The target is a gamma carbonic anhydrase family protein.

Target sequence: MKEPKLQTLKFKKIPYKGKSPQIESIFIAPNCFLIGDVILKEGTSIWFGTTCRGDTSTCEVGEGSAVHEHCFVESSIIGTNTLLSHGVIAHKCQIGNNVIVGIGARVIDGAKIGDNTLIGAGALILPNTQIPPNSIVVGKGKIIRKTQEEDLVYIRESVHKVKEKAKILNDALKQRTS

Starting binder, a 70-residue minibinder: GEEEEIKEVLRELGEVFASPDASVEKVMAKVEELKKKFPGNKNARRLFSLLESTNDVDEQYQLYLLFVIN

Modelled complex:
Amino acid sequence: MKEPKLQTLKFKKIPYKGKSPQIESIFIAPNCFLIGDVILKEGTSIWFGTTCRGDTSTCEVGEGSAVHEHCFVESSIIGTNTLLSHGVIAHKCQIGNNVIVGIGARVIDGAKIGDNTLIGAGALILPNTQIPPNSIVVGKGKIIRKTQEEDLVYIRESVHKVKEKAKILNDALKQRTS
Amino acid sequence: GEEEEIKEVLRELGEVFASPDASVEKVMAKVEELKKKFPGNKNARRLFSLLESTNDVDEQYQLYLLFVIN
């Protein structure tokens, strides 16, 4: 039986090959799709229009991390306190802890992004690229310098701001469902 | 306050990046001006440090966008 759910403002959990999403998030926007072996750890937030797929391998988003609007995360392991900015594609890759991936960046199959790293907007991290920890990255994986303490503070504060906004939005959605 | 200051920094830098003759020289000239206008703004200092780390205006723009979105 197929019924349209145009009036339902709820994210979709879709089982795949016997695996279903496991969710400990503080906020998931109602128009998100989560398919298969997806693990969203405590304190995570998944923002409007994002799709997470764990159909080839596990798709995991680590504690406190945020996946902003219109991202696509497939079969990728995302660390803790990491921010995937608007329109990011993470496809069969590994992204570490305390990373910001800038708007529209693409992190492709086999790429590994080390901890404490900033990825510039629109960067294209080519397949199997290995970015060491503490990097500032632009372009097609060009490392322009190492992150310094002030960069790490910026990452931590940015992630914190998103967590606070997620709590506010989660509360707003709950008030709608009395 | 600091939030209004960083918004103004982003606005003024945005005008430079939007110019058809944007260049590292023009970006850095604006950065020096903004350092004088907002000497105590922490987020502005962090952005300036990123912009100073490259000699390519397109790379500067990629880093600038980190602050516009977040």
């Amino acid at each position: 039986m197929k019924e349209p759910k145009l009036q339902t403002l709820k994210f979709k959990k879709i089982p795949y090959k016997g695996k279903s999403p496991q969710i400990e998030s503080i906020f998931i926007a109602p128009n998100c799709f989560l398919i298969g072996d997806v693990i969203l750890k405590e304190g995570t937030s998944i923002w409007f229009g994002t799709t997470c797929r764990g159909d080839t391998s596990t798709c995991e988003v680590g504690e406190g991390s945020a996946v902003h609007e219109h991202c696509f995360v497939e079969s990728s392991i995302i660390g803790t306190n990491t921010l995937l900015s608007h329109g990011v594609i993470a496809h069969k890759c590994q992204i570490g802890n305390n990373v910001i991936v800038g708007i529209g960046a693409r992190v492709i199959d086999g790429a590994k992004i080390g901890d404490n790293t900033l990825i510039g907007a629109g960067a294209l991290i080519l397949p199997n690229t290995q970015i060491p920890p503490n990097s500032i990255v632009v372009g097609k994986g060009k490392i322009i310098r190492k992150t310094q303490e002030e960069d790490l503070v910026y990452i931590r504060e940015s992630v914190h701001k998103v967590k606070e906004k997620a709590k506010i939005l989660n509360d707003a959605l709950k008030q709608r469902t009395s | 306050g600091e939030e209004e200051e960083i918004k103004e920094v982003l606005r003024e830098l945005g005008e430079v990046f939007a110019s058809p003759d944007a260049s590292v020289e023009k970006v850095m000239a604006k950065v020096e001006e903004l350092k004088k206008k907002f000497p105590g703004n922490k987020n502005a200092r962090r952005l300036f440090s990123l912009l100073e780390s490259t000699n390519d205006v397109d790379e500067q723009y990629q880093l600038y966008l980190l602050f516009v979105i977040n």

Every structure and every effect described here comes from computation, judged on the modelled binding interface, and none of it has been measured.

## Candidate 1: L63Y and L66F

Both substitutions fall on the binder's helix 4. In the baseline, which is for now the starting binder, L63 rests against the target's V138 and I144. L66 hydrogen-bonds through its backbone to the target's Y154. The substitutions exchange two leucines for larger aromatic residues, and tyrosine also brings a hydroxyl group.

The L63Y/L66F mutant should bind the target far less avidly than the baseline, by prediction. The baseline stays as it is.

The model no longer settles on a reliable placement for this binder, so no new contacts can be read for Y63 or F66. A plausible inference is that the bulkier rings do not fit where the leucines sit. Because the two changes come together, neither can be singled out.

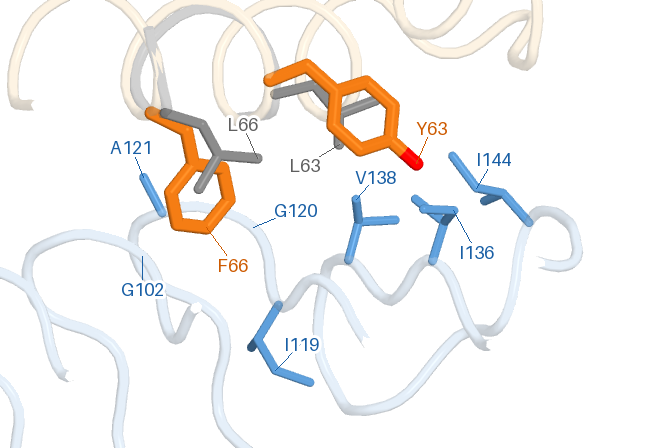
L63Y and L66F laid onto the earlier design's pose, near target residues I136, V138, I144 and G120; old side chains are gray, new ones orange and the target's residues blue. Only one of the repeated predictions is pictured each time, with dashes for its possible hydrogen bonds; the text goes by what most predictions agree on, which may be fewer bonds.

## Candidate 2: E59R

E59, also on helix 4, lies against the target's V138 and K142 and forms a salt bridge with K142. The substitution reverses its charge, from negative to positive.

When E59R is modelled, the complex with the target is strongly destabilized. The baseline is unchanged.

Again the predicted placement is unreliable, and R59 has no contacts worth interpreting. The likely reason is charge: arginine cannot form the salt bridge that glutamate makes with K142, and two positive groups repel each other.

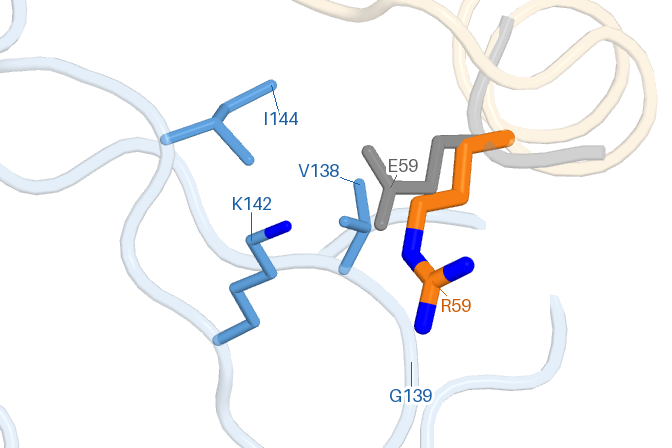
E59R, with target residues V138, G139, K142 and I144.

## Candidate 3: S49N and L65G

S49 sits on helix 3 and hydrogen-bonds to the target's R145. L65, on helix 4, rests against the target's A121. Asparagine keeps a polar side chain at 49, while glycine removes the side chain at 65 altogether.

Variant S49N/L65G, predicted target affinity versus the baseline: higher. Both substitutions are carried forward, and this binder becomes the new baseline.

The new contacts are lighter, not richer. N49 makes only slight contact with R145, and G65 only grazes I103 and A121. The listed contacts therefore do not explain the gain, and the pair leaves open which substitution matters.

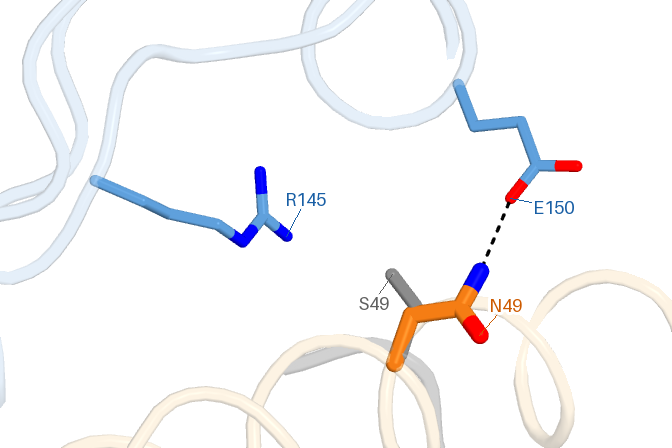
S49N, with target residues R145 and E150.

## Candidate 4: Q62L

Q62 is a busy residue on helix 4. It lies against the target's G120, A121 and V138, its backbone hydrogen-bonds with the backbone of A121, and its side chain hydrogen-bonds to the backbone of G139. Leucine is of similar size but nonpolar.

Q62L appears to impair binding to the target severely, according to the prediction. The baseline does not change.

The binder loses its dependable modelled position, so L62 offers no contacts to compare. The simplest inference is that leucine's side chain cannot hydrogen-bond, leaving the polar backbone at G139 without its partner.

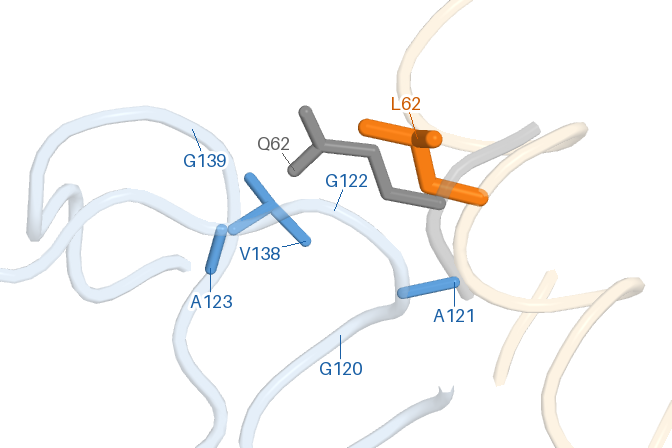
Q62L, with target residues G120, A121, V138 and G139.

## Candidate 5: R46V and N70I

In the current baseline, R46 on helix 3 touches the target's V153 and Y154 and forms a salt bridge with E157. N70, in the binder's C-terminal loop, has no lasting contact with the target. Both positions change to branched, nonpolar residues.

The R46V/N70I mutant should bind the target more avidly than the baseline, by prediction. Both substitutions are kept, giving a new baseline.

V46 now rests against E150, and I70 makes slight contact with K165. Elsewhere, the binder's K42 forms a salt bridge with E157, and its V68 settles against I103. One inference is that K42 makes up for the charge pairing lost with R46. The two substitutions cannot be credited separately.

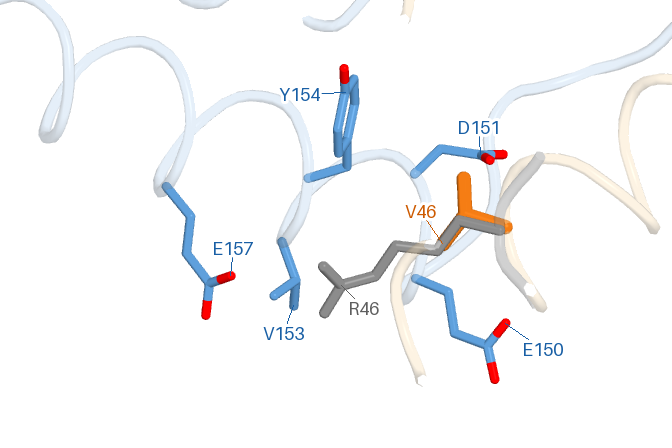
R46V, with target residues E150, V153, Y154 and E157.

## Candidate 6: L50K and I69G

L50, on helix 3, rests against the target's I136. I69, in the C-terminal loop, contacts the target's L83 and I103. The first substitution puts a positive charge where there was a nonpolar side chain, and the second removes a nonpolar side chain.

When L50K and I69G are modelled together, the complex with the target is destabilized. The baseline stands.

K50 still touches I136 and gains a salt bridge with D151, but it also lies close to the like-charged R145. G69 hydrogen-bonds through its backbone to H86, while the binder's I70 contacts S158 and hydrogen-bonds through its backbone to K161. The new polar contacts may not repay the lost nonpolar contact and the repulsion from R145, though the pair does not show which substitution costs more.

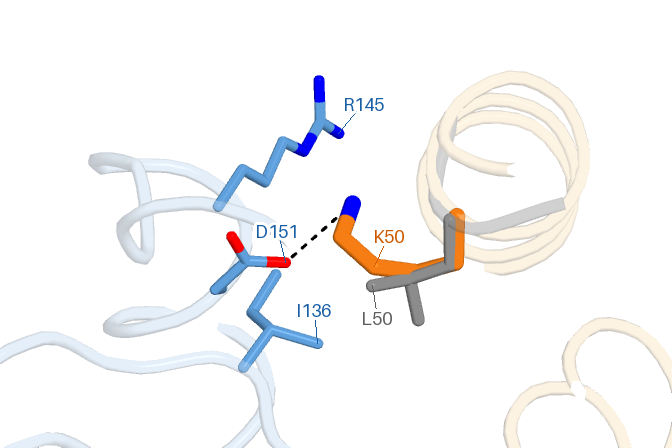
L50K, with target residues I136, R145 and D151.

## Candidate 7: N43F and E59N

N43, on helix 3, lies against the target's Y154. E59 holds the same place as before, beside V138 and in a salt bridge with K142. Phenylalanine adds a large aromatic ring at 43, and asparagine keeps polarity at 59 but drops the charge.

Variant N43F/E59N, predicted target affinity versus the baseline: lower. Neither substitution is carried forward.

F43 touches both Y154 and E157, so contact there broadens. N59 keeps its contact with V138 but loses K142, and the salt bridge between the binder's E3 and the target's K161 also disappears. Losing charge pairing is the likeliest cost, but a contribution from N43F cannot be excluded.

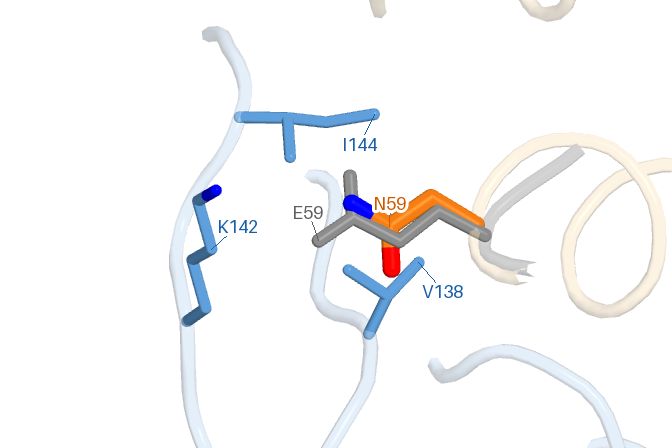
E59N, with target residues V138, K142 and I144.

## Candidate 8: E3H and E59N

E3, on helix 1, forms a salt bridge with the target's K161. E59 pairs with K142 and touches V138. This candidate replaces both acidic residues, with histidine at 3 and asparagine at 59.

E3H/E59N appears to impair binding to the target, again as a prediction. The baseline remains.

H3 has no lasting contact with the target, and N59 retains only V138. The binder's I70 gains contact with S158, while V68 loses I103. Both substitutions remove a negative charge that faces a target lysine, which plausibly weakens the interface, though their shares cannot be separated.

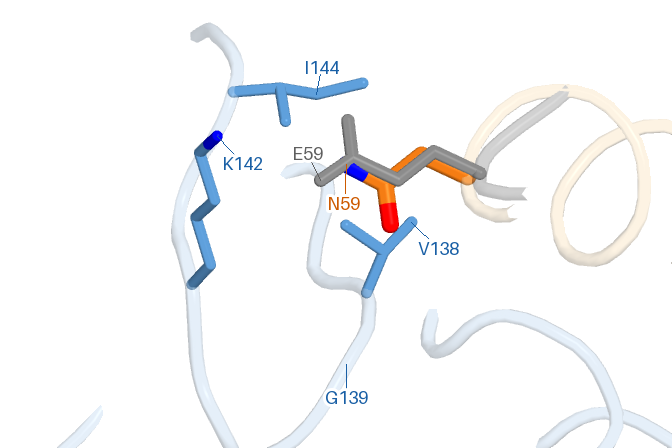
E59N in the E3H/E59N candidate, with target residues V138, G139, K142 and I144.

## Candidate 9: V46R and V68H

V46 rests against the target's E150, and V68, on helix 4, against its I103. Arginine returns the starting residue to position 46, and histidine puts a polar ring at 68.

The V46R/V68H mutant should bind the target less avidly than the baseline, by prediction. The baseline is unchanged.

R46 forms salt bridges with E150 and E157 and touches V153, while H68 makes only slight contact with I103. The binder's S53 gains a hydrogen bond to R145 and I69 gains contact with I100, but K42 loses its salt bridge with E157. On balance the contact list looks rich, so it does not explain the loss.

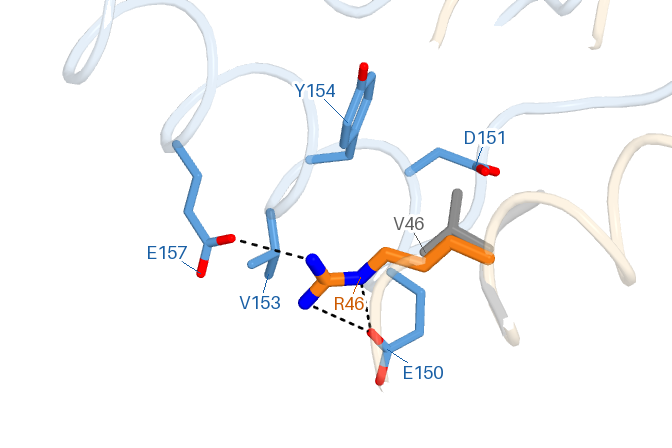
V46R, with target residues E150, V153, Y154 and E157.

## Candidate 10: Y61F

Y61 is on helix 4 but has no lasting contact with the target. Phenylalanine keeps the aromatic ring and drops the hydroxyl.

When Y61F is modelled, the complex with the target is essentially unaffected. The substitution is not adopted.

F61 has no lasting target contact either. A small change away from the interface would be expected to matter little.

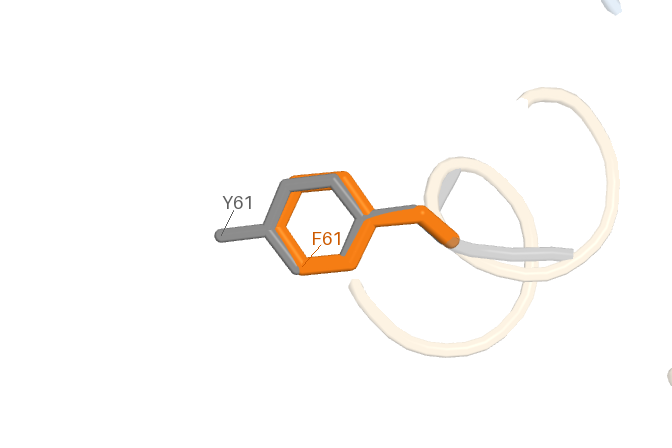
Y61F, with no target residue close enough to be drawn.

## Candidate 11: R45K and I70Y

R45, on helix 3, touches the target's E150 and forms a salt bridge with it. I70 makes slight contact with K165. Lysine preserves the positive charge at 45, and tyrosine adds an aromatic ring and a hydroxyl at 70.

Variant R45K/I70Y, predicted target affinity versus the baseline: similar. The baseline stays in place.

K45 loses its contact with E150, whereas Y70 reaches Y154 and K161, and the binder's I69 touches S158. The gains near the C-terminus may offset the loss at 45, but only separate substitutions could show that.

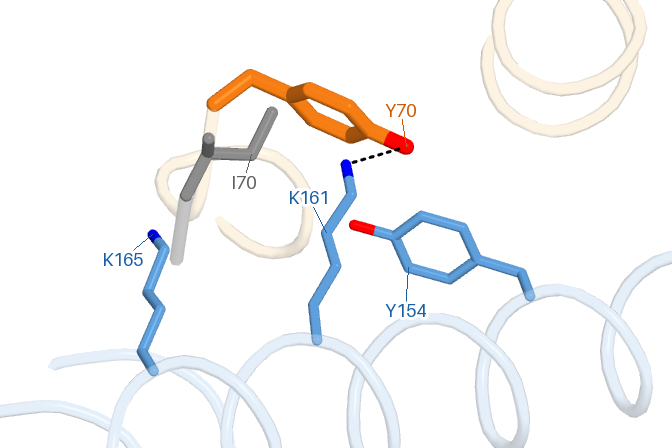
I70Y, with target residues Y154, K161 and K165.

## Candidate 12: I6M

I6, on helix 1, has no lasting contact with the target. Methionine is also nonpolar, but more flexible.

I6M appears to have next to no effect on predicted binding to the target. The baseline is retained.

M6 remains out of contact. The binder's I70 gains S158 and V68 loses I103, shifts that leave the overall prediction about level.

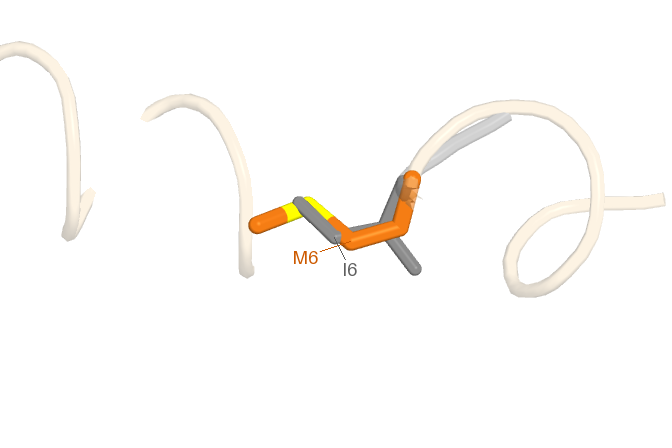
I6M, with no target residue close enough to be drawn.

## Candidate 13: V68L

V68 rests against the target's I103. Leucine is nonpolar too, and slightly larger.

The V68L mutant should bind the target more avidly than the baseline, by prediction. The substitution is carried forward into a new baseline.

L68 in fact touches I103 more lightly than V68 did. This substitution stands alone, so the predicted gain belongs to it, but the contacts do not show where it comes from.

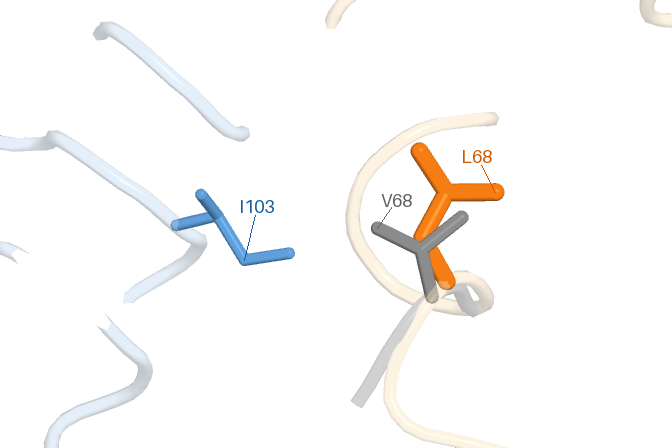
V68L, with target residue I103.

## Candidate 14: L66S and L68E

L66 lies against the target's L118 and G120 and hydrogen-bonds through its backbone to Y154. L68 makes slight contact with I103. Serine is small and polar; glutamate carries a negative charge.

When L66S and L68E are modelled together, the complex with the target is destabilized. The baseline holds.

The side chain of S66 hydrogen-bonds to the backbone of I119 and A121, but E68 has no lasting target contact. The binder's V46 gains Y154, and I69 gains L83 and S85. Losing nonpolar contact at 66 is a reasonable explanation, with the added charge at 68 a possible second cost.

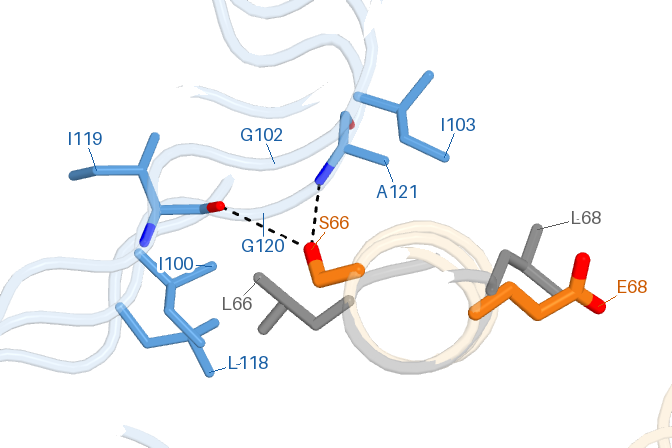
L66S and L68E, with target residues I103, L118, I119, G120 and A121.

## Candidate 15: G65E

G65 only grazes the target's I103 and A121. Glutamate restores a side chain here, this time a long, charged one.

Variant G65E, predicted target affinity versus the baseline: lower. The baseline is kept.

E65 makes fuller contact with A121, while V46 gains Y154, I69 gains H86 and I70 gains S158. More contact does not bring a better prediction here. A charged side chain beside nonpolar A121 may be poorly accommodated.

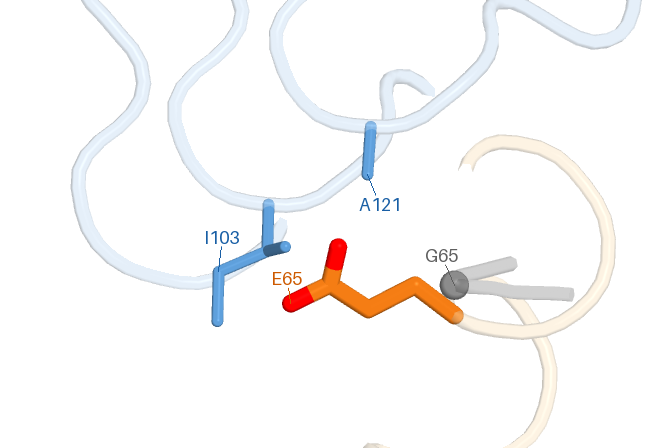
G65E, with target residues I103 and A121.

## The final design

The best design is the baseline left by V68L. It carries S49N, L65G, R46V, N70I and V68L, and is predicted to bind far better than the starting binder.

Final binder sequence: GEEEEIKEVLRELGEVFASPDASVEKVMAKVEELKKKFPGNKNARVLFNLLESTNDVDEQYQLYGLFLII

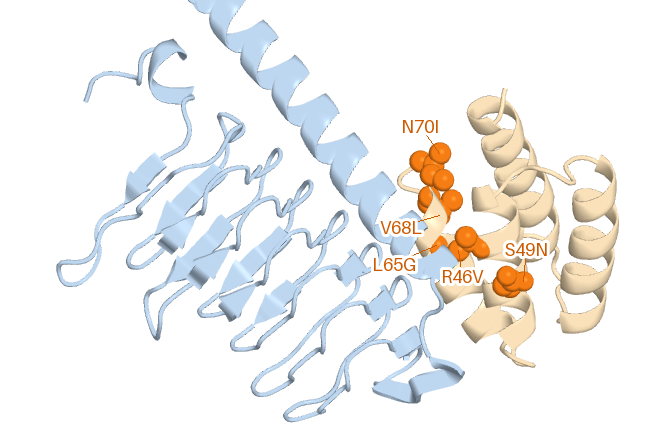
The whole final complex, with the target pale blue, the binder pale orange, and the side chains that differ from the start shown as orange spheres.

## What this target wants from a binder

The predictions favor a binder whose helices 3 and 4 carry most of the interface. On helix 4, position 62 wants glutamine, which can hydrogen-bond to the target's backbone; leucine fails badly there in the model. Position 59 wants a negative charge to face K142. Arginine alone is strongly disfavored, and asparagine appears only in weaker pairs.

Nonpolar side chains suit L50 against I136, L63 against V138 and I144, and L66 against L118 and G120. The evidence at these three positions comes from paired substitutions, so it is suggestive only. At 68, leucine is favored over valine, while histidine and glutamate appear only in weaker pairs. At 65, glycine is favored over glutamate; its advantage over leucine is tied to S49N.

The target's acidic helix residues E150 and E157 pair with the binder's R45 and K42. Yet more positive charge is not automatically better: valine at 46 belongs to a favored pair, and arginine there to a disfavored one.

What to avoid, then, is reversed charge opposite K142, loss of the hydrogen-bonding side chain at 62, and a charged side chain at 65. Contact counting also deserves caution, since some favored substitutions touch the target less and some disfavored ones touch it more.